# Mutations in a minibinder designed against RecX

The starting design was an 81-residue helical minibinder directed at the bacterial regulatory protein RecX. All structures and binding effects described here are model predictions, not experimental findings.

Target sequence: MSDIRESVDKLYSKILDFVSYTFRTEKEVRGKASFYLRKISFPPDIDPVKVVDEIISKLKASGDIDDDNYARRYIEGLLLSSKSKSPREASVFLYKKGISEDIAGKYLDLLGGELEAKSLSSLVEKKARSIKNLKDPVARNKLIRYLISKGFDPGRARAEVDKIASLK

Starting design: DAYILADEARRFVRPDKKALHRGRVSKEKLESMEKEAEDFLERLAELRKEAAGNGDDILKIDEAEYLVERLLKQIEEELKQ

Folding the sequences together gives this model.
Amino acid sequence: MSDIRESVDKLYSKILDFVSYTFRTEKEVRGKASFYLRKISFPPDIDPVKVVDEIISKLKASGDIDDDNYARRYIEGLLLSSKSKSPREASVFLYKKGISEDIAGKYLDLLGGELEAKSLSSLVEKKARSIKNLKDPVARNKLIRYLISKGFDPGRARAEVDKIASLK
Amino acid sequence: DAYILADEARRFVRPDKKALHRGRVSKEKLESMEKEAEDFLERLAELRKEAAGNGDDILKIDEAEYLVERLLKQIEEELKQ
């Protein structure tokens, strides 16, 4: 009994380090917990999954895990950052982090238009530097298809490429 | 510098969260931790005013504020006991 509580306290302490470093999703914390569980022996009458569930519940209550806040800060951060991602790329990232479609969809519905505009402008400017002749229709159409493959709206992609090509 | 202050905040938050988890933190220590957390938040607020227009700096400040604010909330709950 005392060995079990010591093992649970060690696990909790490691998870506290993990969530105190930066924003973490529930999926990330469960993955970290699984890593440490392989290093900790539990008696057969103790279900490690239930121990992790209790830790997750406590961290949600304290606000140390908050997937809604994670998704909001991530998308708002893309709007402020020198780096950029399309709404499609942001959606894939959040899905891989275990963020539900309801949560991700909420913030992409709210902020996705701004994110698309920012990331499109940034990417077109970057790619245009490496293209010698944007007046060539073949080069422009290739760039537009590339942008569509990245998840941008075709009409917006064409408009932005035409804008940059006219500015020389 | 946002990087320096954010790193200082993480170094402040981690041991304090562990101490709160172990329990039996004296009232005097809790009050000291509370004052230090409040001082960090004031420093971060001033740095935020200076970082206006630098989105990457604002993101670092936001992260540090979030970590310190959650710690401060835990300290305040402990002080109510």

The binder met RecX with helices 1 and 3. On helix 1, Arg10 lay against target Tyr21, Arg14 and Lys18 paired with target Asp17, Lys17 paired with target Asp64, and His21 rested on target Tyr12 and Leu16. Helix 3 ran from Asp56, hydrogen-bonded to target Ser81 and Ser82, past the target's Thr22–Phe23 loop to Arg70, beside target Gly63. Each candidate was made from, and compared with, the reference: the best design up to that point.

Candidate 1. Carrying K18N+G55W, the binder was predicted to bind worse than the reference. The short, neutral Asn18 gave up the salt bridge to target Asp17. Trp55, on helix 3, settled against target Leu80, but neighbouring Asp56 lost its hydrogen bonds to target Ser82. Either loss could have contributed.

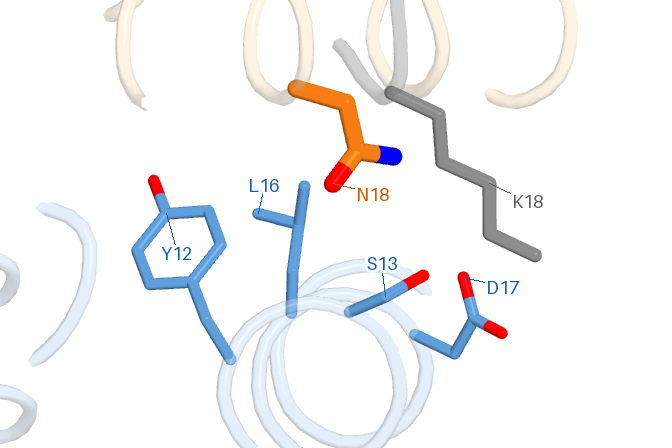
K18N beside target Tyr12, Ser13, Leu16 and Asp17, with the old side chain gray, the new one orange and target residues blue. These views use one predicted model apiece and draw its polar contacts as dashes; the text follows the consensus of the predictions, so the two can differ.

Candidate 2. Variant E63N+E78A behaved in the model as an improved binder and became the reference. On helix 3, Glu63 had contacted target Thr22 and Phe23; the shorter, uncharged Asn63 hydrogen-bonded to target Arg73 instead. Position 78 had no lasting contact in either form. Position 63 was thus the likelier cause, although it was not isolated.

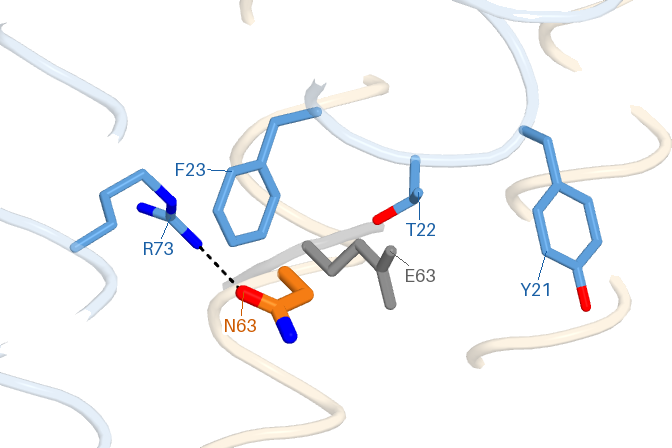
E63N with target Tyr21, Thr22, Phe23 and Arg73.

Candidate 3. The sequence containing D56E+L59D+Q74H, all on helix 3, was predicted to bind much more loosely. Glu56, one methylene longer, lost the hold on target Ser82. Asp59 exchanged leucine's packing on target Gly77 for a salt bridge to target Lys83. His74 kept glutamine's hydrogen bond to target Asp64 but not that to the target Ser62 backbone. The new ion pair apparently could not offset these losses.

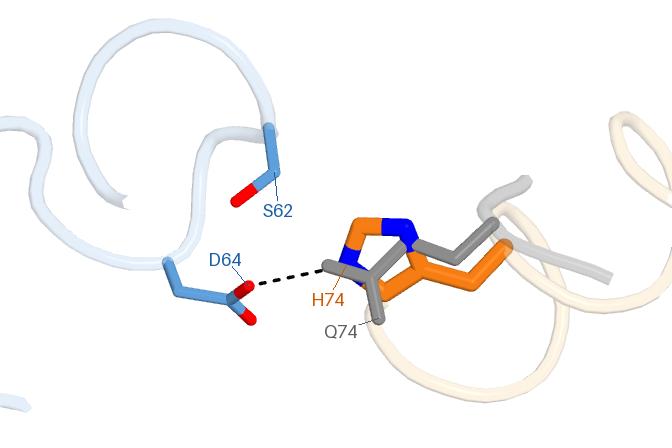
Q74H with target Ser62 and Asp64.

Candidate 4. For L67A+R70K, computed binding was sharply down. Ala67 no longer reached target Thr22. Arg70 had formed a salt bridge with target Asp64 and hydrogen bonds to the backbone of target Val19 and Asp64, whereas Lys70 merely lay against target Gly63. Lysine preserved the charge, but probably could not replace a guanidinium group that donates hydrogen bonds in several directions.

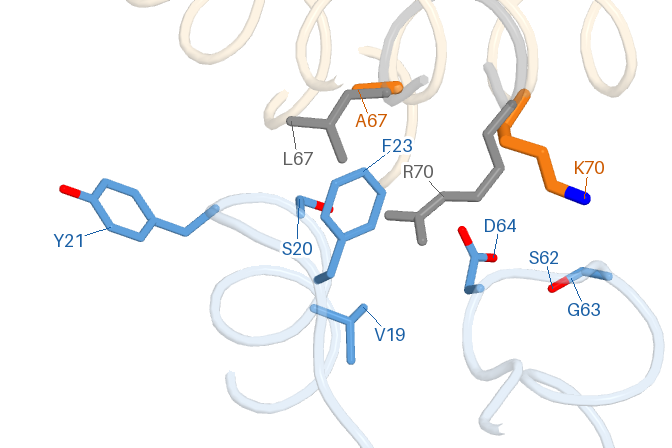
R70K and L67A near target Val19, Ser20, Phe23 and Asp64.

Candidate 5. Carrying R10V+G55E+R70H, the binder was expected to bind worse than the reference. Val10 still touched target Tyr21. Glu55 took over the bonds to target Ser82 as Asp56 lost them. His70 hydrogen-bonded to target Ser62, Gly63 and Asp64 but lacked arginine's salt bridge and its bond to target Val19, a plausible part of the cost.

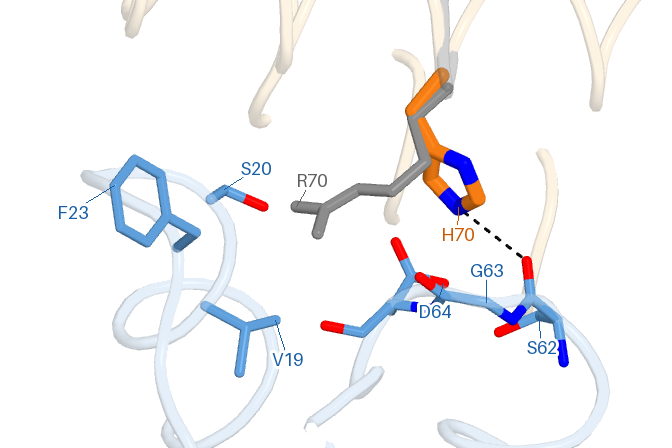
R70H with target Val19, Ser62, Gly63 and Asp64.

Candidate 6. Variant N63Y+Y66T was modelled as a severely compromised binder. Tyr63 left target Arg73, lying on target Thr22 and Phe23 and bonding to the nearby backbone. Thr66, one turn along, kept Phe23 and bonded to Arg73 but lost target Asn69. A bulky ring at 63 may have fitted poorly despite its new contacts.

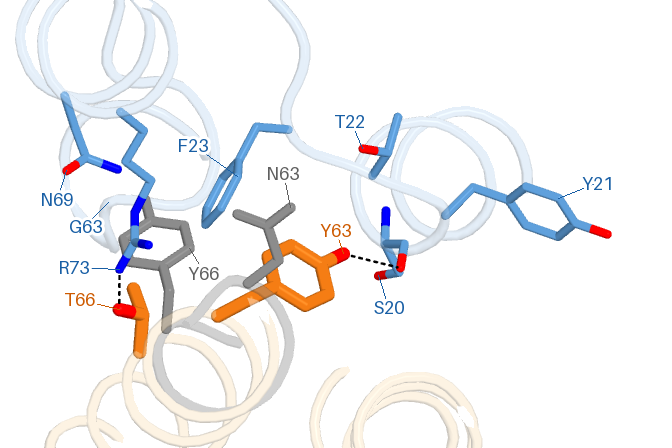
N63Y and Y66T near target Thr22, Phe23, Asn69 and Arg73.

Candidate 7. The sequence containing R14N+K18L+D56M bound more loosely in the prediction. Asn14 hydrogen-bonded to target Ser20 and Leu18 leaned on target Tyr12, but both salt bridges to target Asp17 were gone. Met56 made no persistent contact where aspartate had held target Ser82. Both sites appeared to prefer their original charged partners.

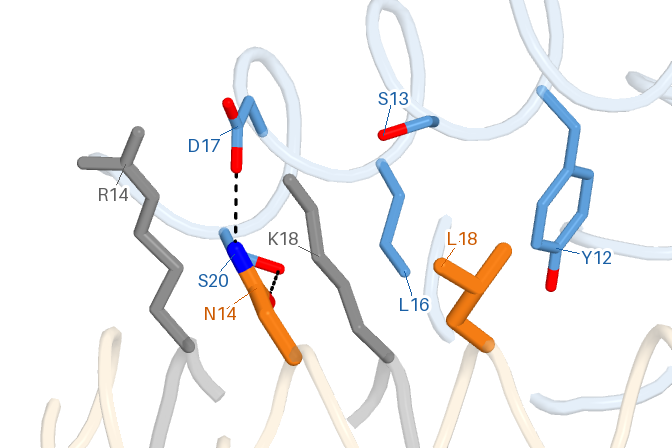
R14N and K18L near target Tyr12, Ser13, Asp17 and Ser20.

Candidate 8. For N63R, predicted binding fell steeply. Arg63 rested on target Thr22 and Phe23, while both its predecessor's hydrogen bond to target Arg73 and that from the binder's Asp62 backbone disappeared. This single mutation suggested that a long, positive side chain was ill suited beside the target's own arginine.

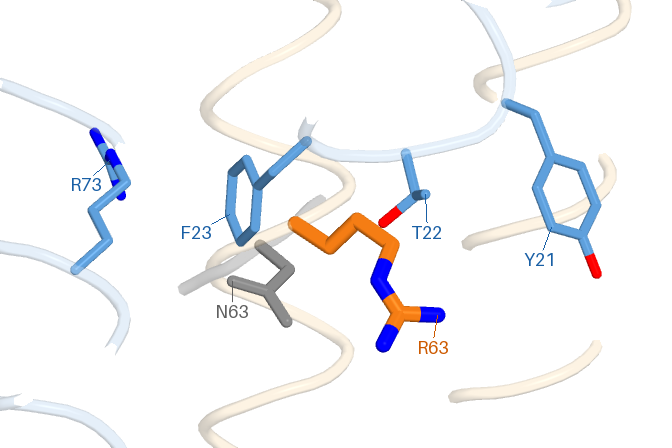
N63R with target Tyr21, Thr22, Phe23 and Arg73.

Candidate 9. Carrying E38I+N63D+Y66D, the binder was predicted to bind far worse. It could not be placed reliably on RecX, so no new contacts could be interpreted. Glu38, on helix 2, had been outside the interface. The two aspartates added negative charge near target Asp66, but repulsion remained conjecture.

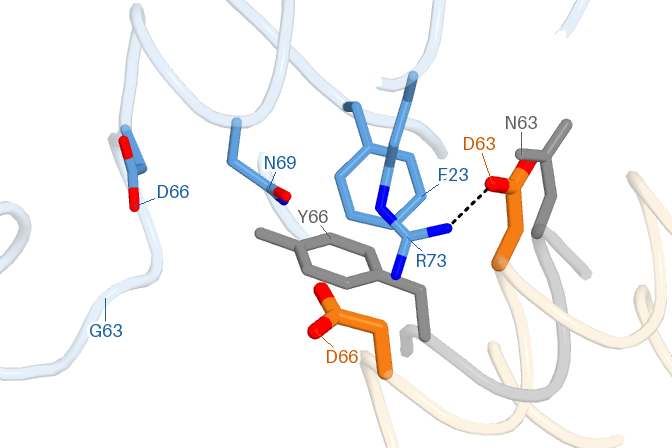
N63D and Y66D near target Phe23, Asp66, Asn69 and Arg73.

Candidate 10. Variant R14K+K17Y+H21L was computed to be a greatly weakened binder. On helix 1, Lys14 only grazed target Asp17, Tyr17 lost contact with target Asp64, and Leu21 kept target Leu16 but lost histidine's packing and hydrogen bond with target Tyr12. Three polar interactions went together, so their individual importance was unresolved.

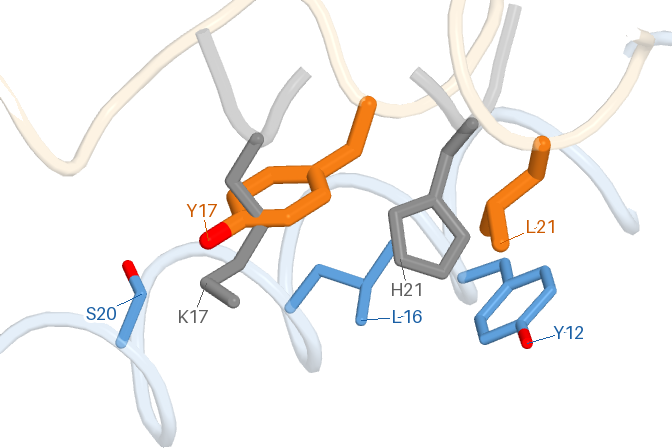
K17Y and H21L near target Tyr12, Leu16 and Ser20, with the old binder superimposed on the new pose.

Candidate 11. The sequence containing Y66G was predicted to bind more tightly and became the reference. Tyr66 had touched target Phe23, Asn69 and Arg73; glycine scarcely met the target, and adjacent Leu67 now packed on Phe23. Removing the ring may have relieved crowding, but the contacts alone did not explain the gain, particularly as glycine usually destabilizes helices.

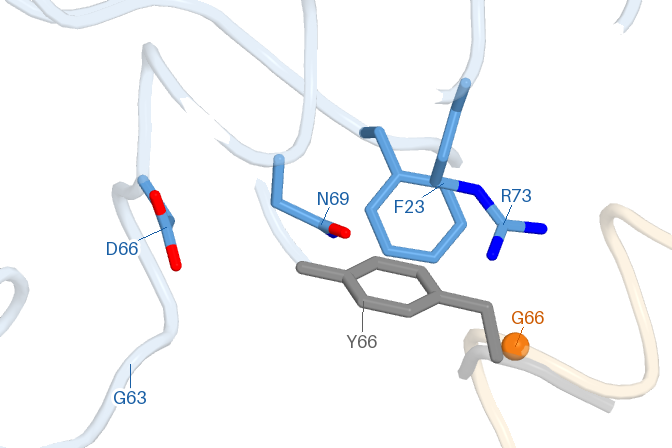
Y66G near target Phe23, Asn69 and Arg73.

Candidate 12. For Q74I, modelled binding was down. The nonpolar isoleucine could not reproduce glutamine's hydrogen bonds to the target Ser62 backbone and target Asp64, and only brushed those residues. One turn away, the binder's Arg70 also lost its bonds to the target backbone.

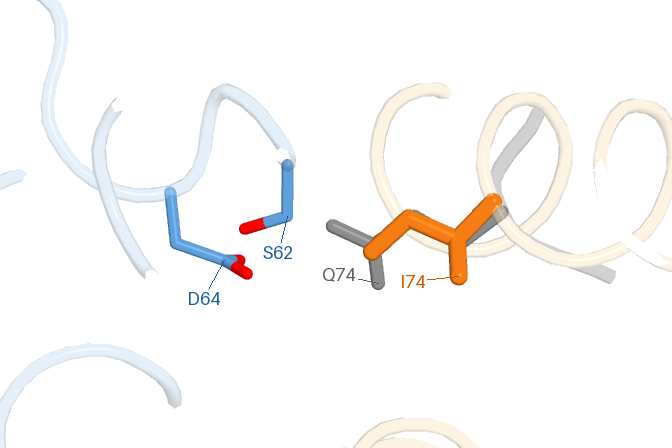
Q74I with target Ser62 and Asp64.

Candidate 13. Carrying Q74N, the binder was predicted to bind much like the reference, which was retained. Asn74 kept the bond to the target Ser62 backbone but not that to target Asp64. Arg70 again lost its backbone bonds, and its salt bridge too. The Ser62 bond, missing with isoleucine and histidine, therefore seemed the important one for position 74.

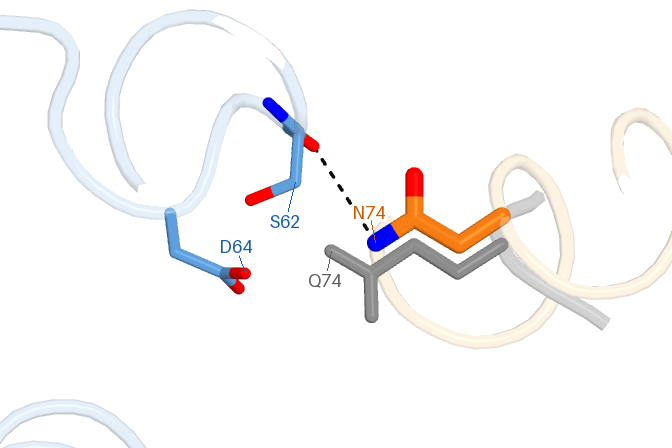
Q74N with target Ser62 and Asp64.

Candidate 14. Variant K17H+H21N behaved in the model as a poorer binder. His17 replaced the salt bridge to target Asp64 with a hydrogen bond and lost its packing on target Leu16. Asn21 stayed against target Tyr12 and Leu16 but no longer bonded to Asp64. The shorter side chains possibly spanned this patch less well.

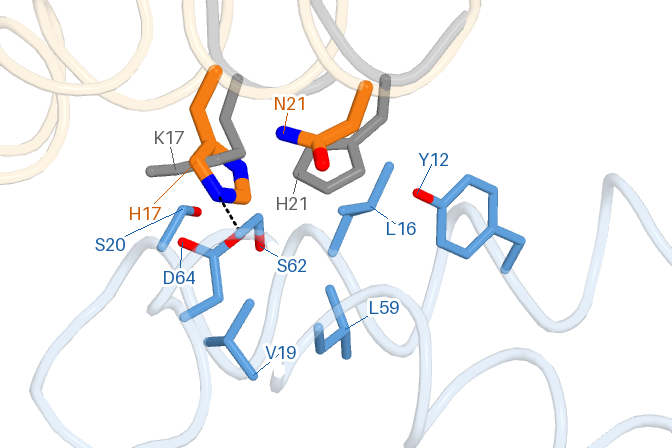
K17H and H21N near target Tyr12, Leu16 and Asp64.

Candidate 15. The sequence containing K17L+A51N+L59V was expected to bind more tightly and became the reference. Leu17 surrendered the salt bridge but packed on target Leu16, Ser20 and Asp64. Val59 kept target Gly77 and added target Leu80, while position 51, on helix 2, stayed clear of the target. Better nonpolar packing was a plausible cause, though no mutation was tested alone.

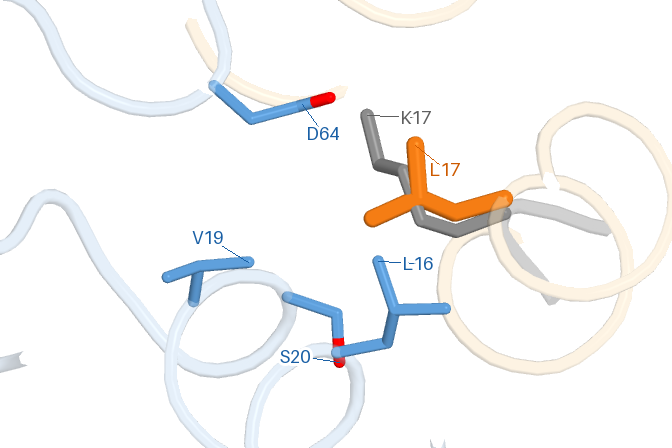
K17L with target Leu16, Val19, Ser20 and Asp64.

Candidate 15 was the best design overall, combining K17L+A51N+L59V+E63N+Y66G+E78A. It had a confidently modelled interface and was predicted to bind far better than the starting design.

Final design: DAYILADEARRFVRPDLKALHRGRVSKEKLESMEKEAEDFLERLAELRKENAGNGDDIVKIDNAEGLVERLLKQIEEALKQ

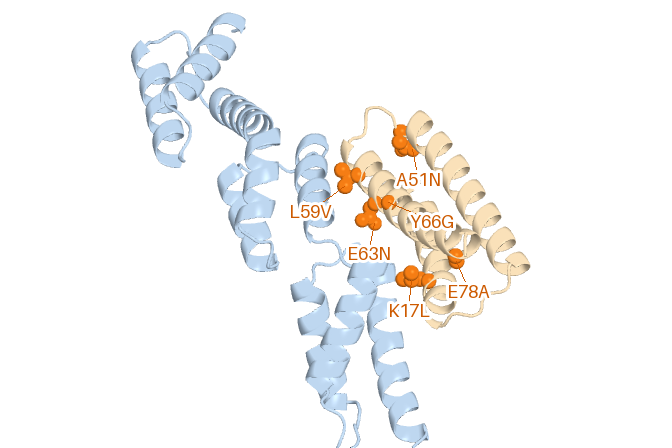
The final complex, with RecX pale blue, the binder pale orange and side chains differing from the start as orange spheres.

On binder helix 1, the predictions favored Arg14 and Lys18 beside target Asp17, His21 hydrogen-bonded to target Tyr12 and Asp64, and leucine at 17 against target Leu16. On helix 3, they favored Asp56 at target Ser81 and Ser82, a compact nonpolar residue at 59, Leu67 on target Thr22 and Phe23, and Arg70 at target Asp64. Asparagine suited position 63, where it finally bonded to target Thr22. These preferences rested largely on combined mutations. Single mutations gave firmer support for glycine over tyrosine at 66, an amide at 74 reaching the target Ser62 backbone, and avoiding arginine at 63 and isoleucine at 74. The predictions also disfavored combinations that stripped target Asp17 of its partners, displaced Asp56, or put aspartate at both 63 and 66.